The target is the bacterial acetyltransferase YpeA.

Target sequence: MSKVSTTDGVQASEPAVIDEIRDADVEHVVALWETCGLARPWNDPHRDVDDARRNPTSTVLVAREQDAVVGTVLAGYEGHRGWLYYVAVAPDRQGTGLGRRLVAAAEDWLRGAGAHKVRLMVRTTNTGVLGFYASLGYADAECTVLGRDLSR

Starting nanobody, numbered sequentially rather than by an antibody scheme: QVQLQESGGGLVQPGGSLRLSCAASGFEFSNFWMSWVRQAPGEGREWVSSISGMGYLIYYADSVKGRFTIARDNVKNTLYLLMDSLKSDDTAVYYCARTRGRRGEPDSWGQGTQVTVSS

Here is the predicted structure of the unmutated complex.
Amino acid sequence: MSKVSTTDGVQASEPAVIDEIRDADVEHVVALWETCGLARPWNDPHRDVDDARRNPTSTVLVAREQDAVVGTVLAGYEGHRGWLYYVAVAPDRQGTGLGRRLVAAAEDWLRGAGAHKVRLMVRTTNTGVLGFYASLGYADAECTVLGRDLSR
Amino acid sequence: QVQLQESGGGLVQPGGSLRLSCAASGFEFSNFWMSWVRQAPGEGREWVSSISGMGYLIYYADSVKGRFTIARDNVKNTLYLLMDSLKSDDTAVYYCARTRGRRGEPDSWGQGTQVTVSS
């Protein structure tokens, strides 16, 4: 883990600002998701952004350094649980605490929407992130996730 | 019983500064968005700023962005509005409100505190 300067980076750029996605962010967000390996063939990321923005109990939060999108989280509350999707941090900002800040902001947003619990899913092939979420207090929910495609 | 009590209003000159406070009680303060809303004479209520329960998300109306700062102290259960570079247009009664999300309908209001900016 690289050491952060003890002078708090007086000459460095300001810390990333976390805010809701704007129209100008959308292409940068989709590009980040592709870079982070989060874009899947069966999901259209543009549609995922659009749907999250239109639903009153979901949002996409972005972390910006000036003009650059350096992180995201999609948060949604379906009336029972909060859910996190598309938790992404630019590769050159990983290990800096940005992911922790993004998850905390999403939890804050979900709490205001009425959620008392939040869930996320980690693919079985991506066990490398489990330590990160454990450090944030997430634990295995001991559930198997089953799905069905309703578009066919 | 939710109670919200604003203070810190007063008369200031244009370009001056003022700090408003809102003491909150009767609910788990850190779980709720809080907002400032103002009402000028003869006008409807105008949203000014909102802050999420733990303070990670902060929003401002365009008319005050860069001049006003919202903050909260979850230990003292107090909401603040730091107002700089005040203009005559900022003259209004300022209300503390508990809201759902950024601009959700307030479910509780304070009694308001008068801010008057007069040249």

Every structure here is a computed model, and every binding outcome is predicted from those models rather than measured.

What happens if the binder's CDR2 receives the mutation Y56->K?

Prediction: The modelled interface deteriorates sharply. In the starting design, our template, Y56 rests against A104, A105 and D108 of a target helix, and its backbone hydrogen-bonds to D108. With lysine, no reliable bound arrangement emerges. A flexible, charged chain probably covers the small alanines less well than a flat ring.

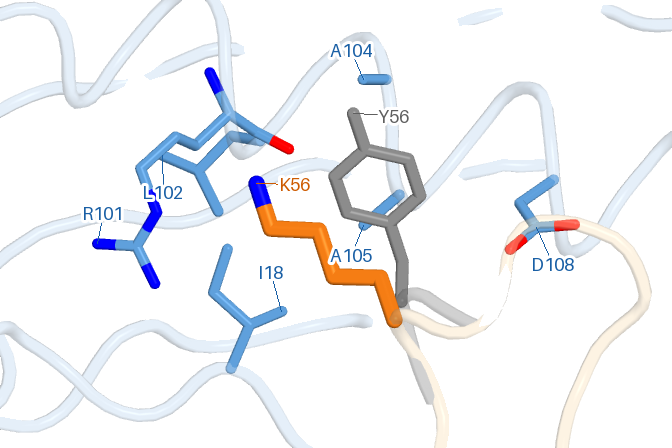
Y56->K overlaid on the template's pose, with the old side chain gray, the new one orange, and target residues, including A104, A105 and D108, blue. Here and below, any dashes link polar atoms that lie close in one sampled model; the text goes by what most predictions agree on, which may be fewer bonds.

What about arginine at the same position, Y56->R?

Prediction: Computed affinity decreases greatly, and the binder again has no dependable placement. Arginine could in principle pair with target D108, but neither positive residue replaces tyrosine, which suggests that covering the helix matters more here than matching a nearby charge.

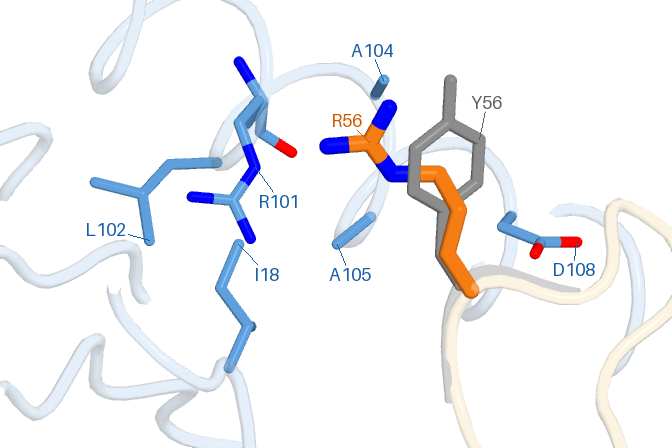
Y56->R overlaid on the template's pose, near target R101, A104, A105 and D108.

How do the conservative mutations L57->V in CDR2 and R102->K in CDR3 fare together?

Prediction: The pair is expected to weaken binding. In the template, L57 touches target I18 and W109, and binder R102 forms a salt bridge with target E20. Both replacements have less reach, but the variant's pose is uncertain and neither can be blamed alone.

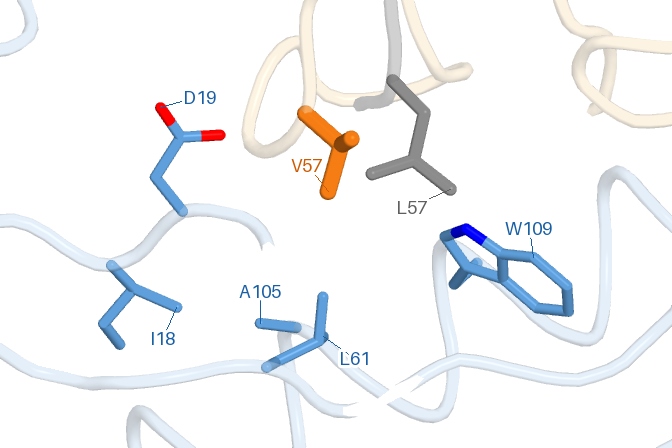
L57->V beside target I18, L61, A105 and W109.

Serine 52 in the binder's CDR2 faces an aspartate, so what does S52->R do?

Prediction: The modelled interface deteriorates severely. S52 sits against target D108 and hydrogen-bonds to it, whereas the arginine variant finds no convincing fit. The likely reason is space: a site suited to a small hydroxyl may not admit a long side chain, whatever its charge.

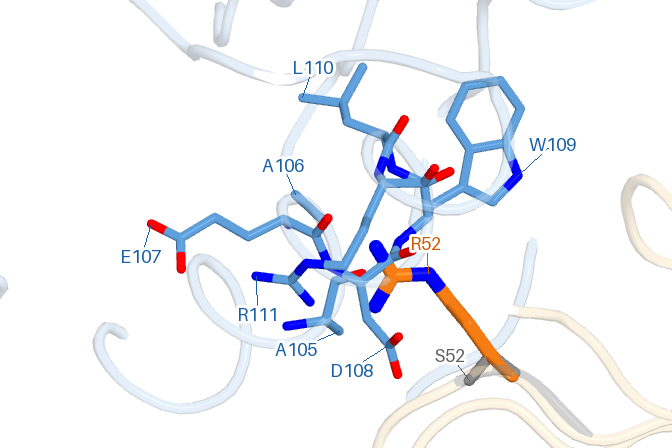
S52->R overlaid on the template's pose, among target A105, D108, W109 and R111.

What if one round combines Y56->E, L57->F and, in CDR3, G101->F?

Prediction: Expected affinity decreases steeply, with no trustworthy pose to inspect. Glutamate removes the ring at binder position 56 and may repel target D108. The phenylalanines add bulk where L57 meets target I18 and W109, and where binder G101 has no stable contact. These effects cannot be separated, and the template stays unchanged.

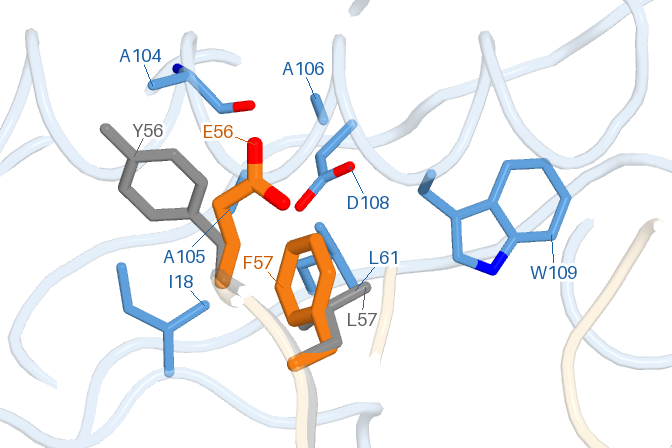
L57->F and Y56->E overlaid on the template's pose, near target L61, A105, D108 and W109.

What follows from N31->T in CDR1 together with Y59->R in CDR2?

Prediction: Computed affinity stays about the same. Either residue at binder position 31 only grazes target R111 and G112. R59 exchanges the tyrosine's packing against target D19 for salt bridges to D19 and E20. Binder L57 also reaches target L61, and binder G101 makes a backbone hydrogen bond with target G112. The cost of stripping water from charges may offset these gains. Neither mutation is kept.

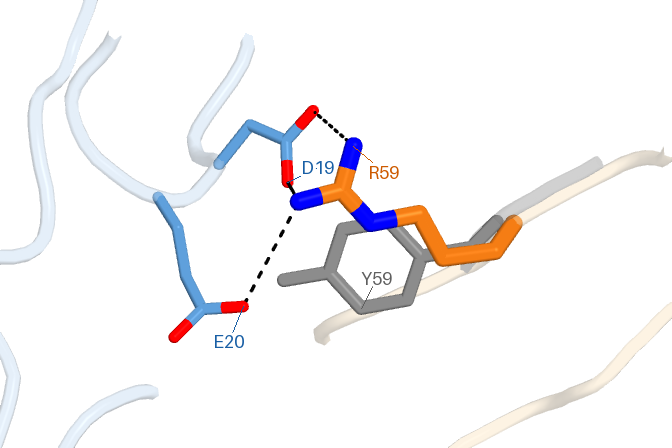
Y59->R beside target D19 and E20.

How does CDR2 respond to M54->Y with Y59->M?

Prediction: The modelled interface improves, and this variant becomes the template. Y54 keeps methionine's packing and backbone hydrogen bond with target D108, spreads onto A104 and R111, and hydrogen-bonds to R111. M59 loses the contact with target D19.

The pose shifts too. Binder W33 now bonds to the backbone of target D108, while the backbones of binder G55 and Y56 let go of that residue, and Y56 trades target A105 for R101. The contacts point toward Y54 as the source of the gain, though this round does not isolate it.

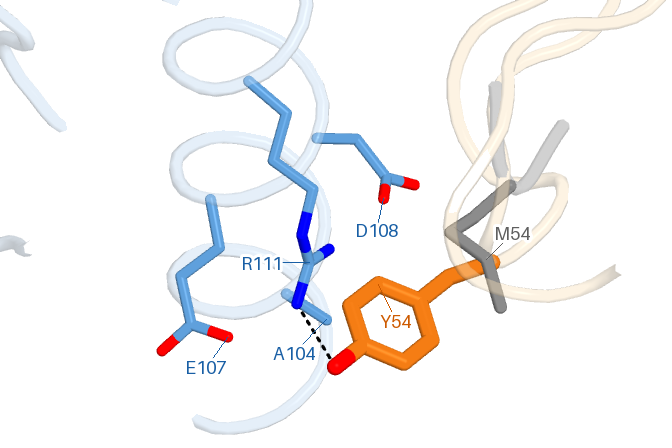
M54->Y beside target A104, E107, D108 and R111.

On this template, what comes of S52->T, Y54->D and Y56->F?

Prediction: Together they are predicted to weaken binding greatly, leaving no credible pose. Aspartate replaces the ring lying on target A104, D108 and R111 with a charge that may repel D108. Threonine could crowd the serine's site at D108, and phenylalanine removes a hydroxyl from the ring touching target R101 and A104. Any of these could contribute.

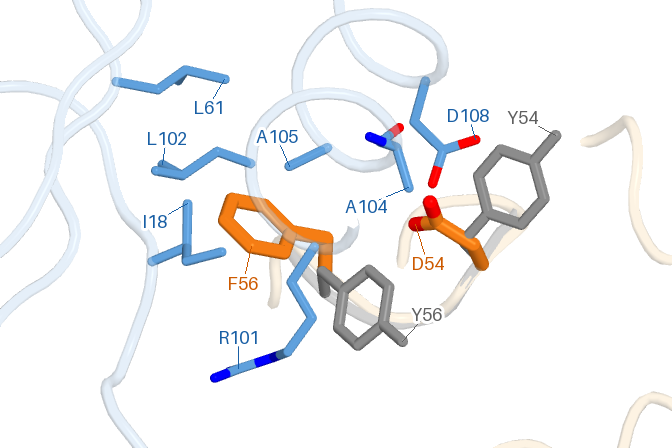
Y54->D and Y56->F overlaid on the template's pose, near target R101, A104, A105 and D108.

What if position 59 returns to its original residue, M59->Y?

Prediction: Computed affinity increases, and the mutation is kept. Methionine has no lasting contact, whereas tyrosine hydrogen-bonds to target E20, and binder R100 settles against target G112. The new template differs from the start only by M54->Y, so that mutation can now be credited with a gain of its own.

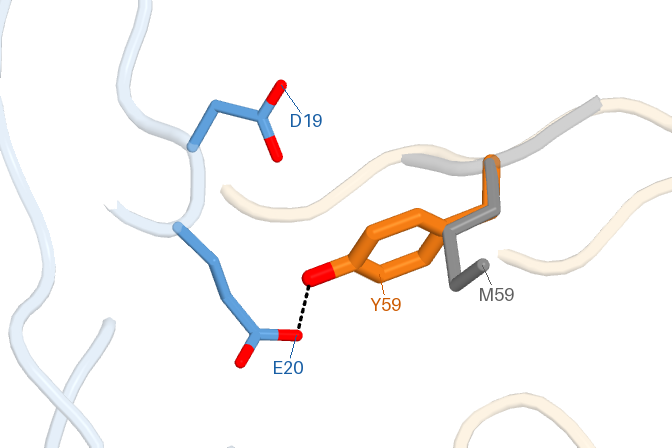
M59->Y beside target D19 and E20.

What does T99->I do in CDR3?

Prediction: The modelled interface deteriorates sharply. Neither residue holds a contact with the target, yet the pose shifts and binder R102 comes to lie on target W109. The contacts do not explain the loss; an indirect effect on loop shape is possible.

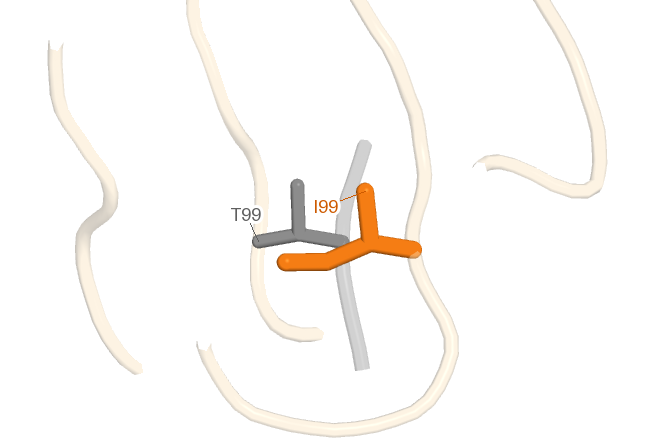
T99->I, with no target residue close enough to be drawn.

How about adding a methyl group to CDR2, with G55->A?

Prediction: Expected affinity decreases greatly. Glycine and alanine both merely brush target D108, but their neighbours change. Binder G53 loses its backbone hydrogen bond to D108, Y54 leaves target A104 and L57 leaves target I18, although Y56 gains target A105. In this template, alanine seems to disturb how the loop sits.

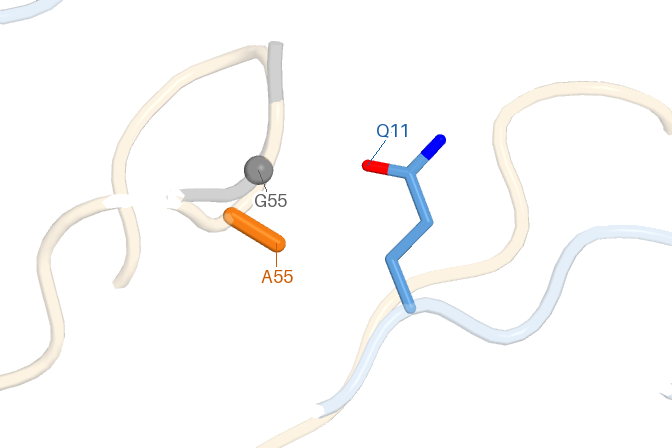
G55->A shown with target Q11.

With acidic target residues nearby, how does Y59->K fare?

Prediction: This mutation is predicted to weaken binding. Lysine forms a salt bridge with target D19 in place of tyrosine's hydrogen bond to E20. Binder W33 and R100 lose their packing on target D108 and G112, respectively. As in the round containing Y59->R, a new salt bridge brings no net gain, perhaps because water competes well for these charges.

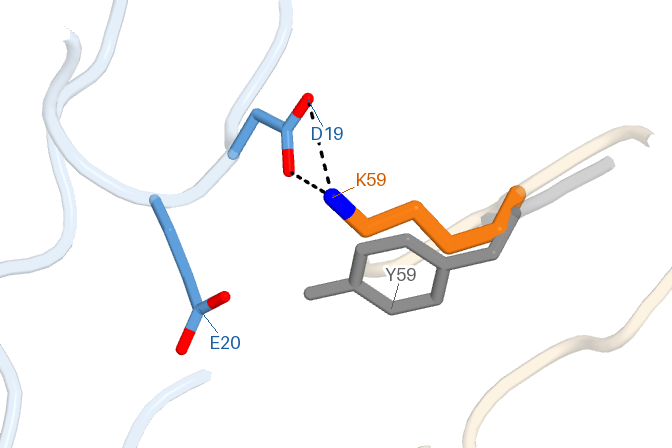
Y59->K beside target D19 and E20.

What happens with W33->M in CDR1?

Prediction: The modelled interface deteriorates severely. Tryptophan lies against target D108 and hydrogen-bonds to its backbone, while methionine makes no persistent contact. CDR2 gains some contacts and loses others, and binder R100 leaves target G112. Methionine has neither the rigid ring nor its NH donor, which plausibly accounts for the loss.

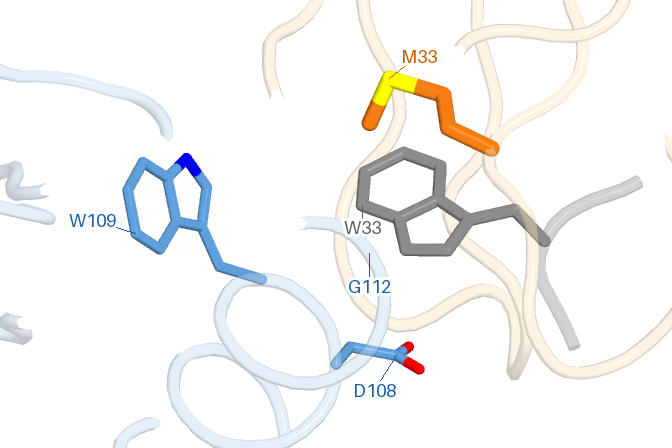
W33->M near target D108, W109 and G112.

What does L57->F do on its own?

Prediction: Computed affinity increases, and F57 joins the template. Leucine touches target I18, A105 and W109; phenylalanine gives up I18, keeps the others and adds L61 and D108. Binder W33 moves its packing from target D108 to R111 and G112, binder R100 leaves G112, and G55 regains its backbone bond to D108. The ring probably fills this largely hydrophobic patch better. The same mutation was part of the unfavorable fifth round, so a combination's result need not apply to each member.

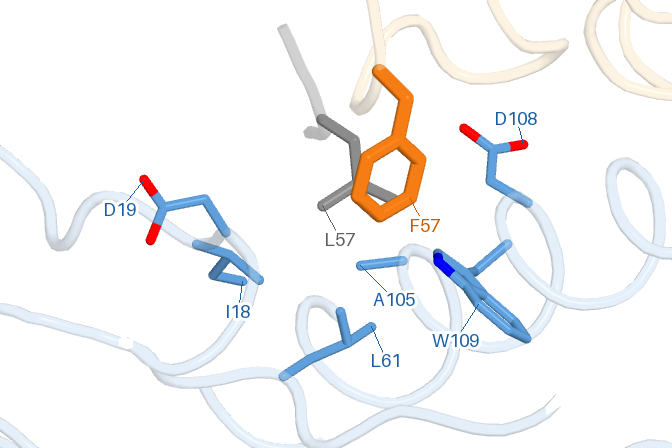
L57->F among target I18, L61, A105, D108 and W109.

What if every CDR changes at once, with N31->D, G55->A and T99->Q?

Prediction: The modelled interface improves, and all three mutations enter the template. D31 only skims target R111, G112 and H116, though its charge may suit that basic neighbourhood. A55 loses glycine's backbone bond to target D108, and Q99, like threonine, has no settled contact.

Elsewhere, binder Y54 gains packing on target R111, Y56 gains packing on target D108, and Y59 hydrogen-bonds to target D19. Binder W33 loses its bond to D108 and its packing on R111 and G112. No single mutation can take the credit. G55->A was very costly alone on an earlier template, so its effect appears to depend on its surroundings.

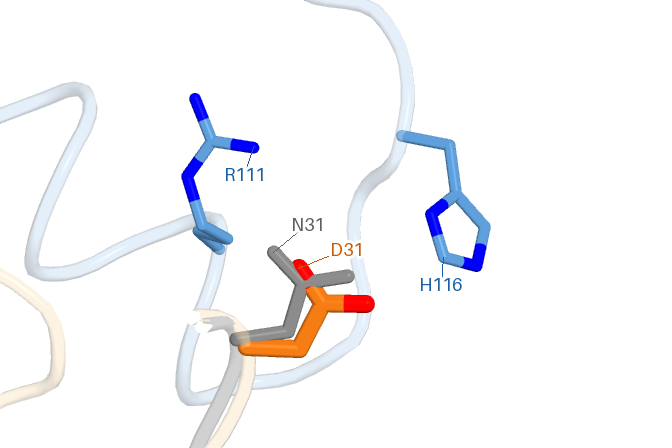
N31->D near target R111 and H116, with the old binder overlaid on the new pose.

What is the effect of F57->R?

Prediction: Arginine is expected to weaken binding drastically, and the template stands. F57 nestles against target L61, A105 and W109, while the variant cannot be placed with any certainty. Burying a charge among these nonpolar side chains is probably too costly.

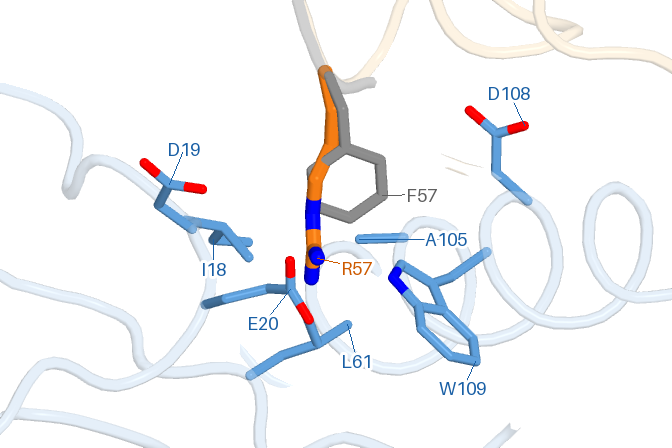
F57->R overlaid on the template's pose, near target L61, A105, D108 and W109.

The best design overall comes from the fifteenth round. It carries N31->D, M54->Y, G55->A, L57->F and T99->Q, its interface is modelled with confidence, and its predicted affinity is far above that of the start.

Final sequence: QVQLQESGGGLVQPGGSLRLSCAASGFEFSDFWMSWVRQAPGEGREWVSSISGYAYFIYYADSVKGRFTIARDNVKNTLYLLMDSLKSDDTAVYYCARQRGRRGEPDSWGQGTQVTVSS

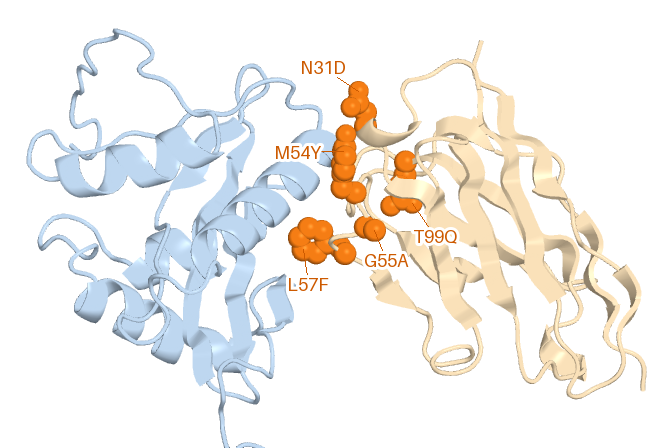
The whole final complex, with the target pale blue, the binder pale orange and the side chains that differ from the start as orange spheres.

So what does YpeA want from a binder? The predictions favor a CDR2 fitted around target D108, with a small serine at binder position 52 and the backbones of G53, Y54 and Y56 supplying hydrogen bonds. They favor aromatic rings around that centre: Y54 on target D108 and R111, Y56 on target A104, A105 and D108, F57 on target L61, A105 and W109, and Y59 at target D19.

CDR3 completes the modelled interface, although its contacts are not tested singly. Binder R100 and G101 hydrogen-bond to the target backbone at R111 and G112, and binder R102 and R103 form salt bridges with target E20.

The predictions disfavor charged residues at binder positions 52, 56 and 57, and show no advantage for positive charge at 59. They also disfavor methionine in place of W33 and isoleucine at 99, and they support alanine at 55 only alongside the other mutations of the final design.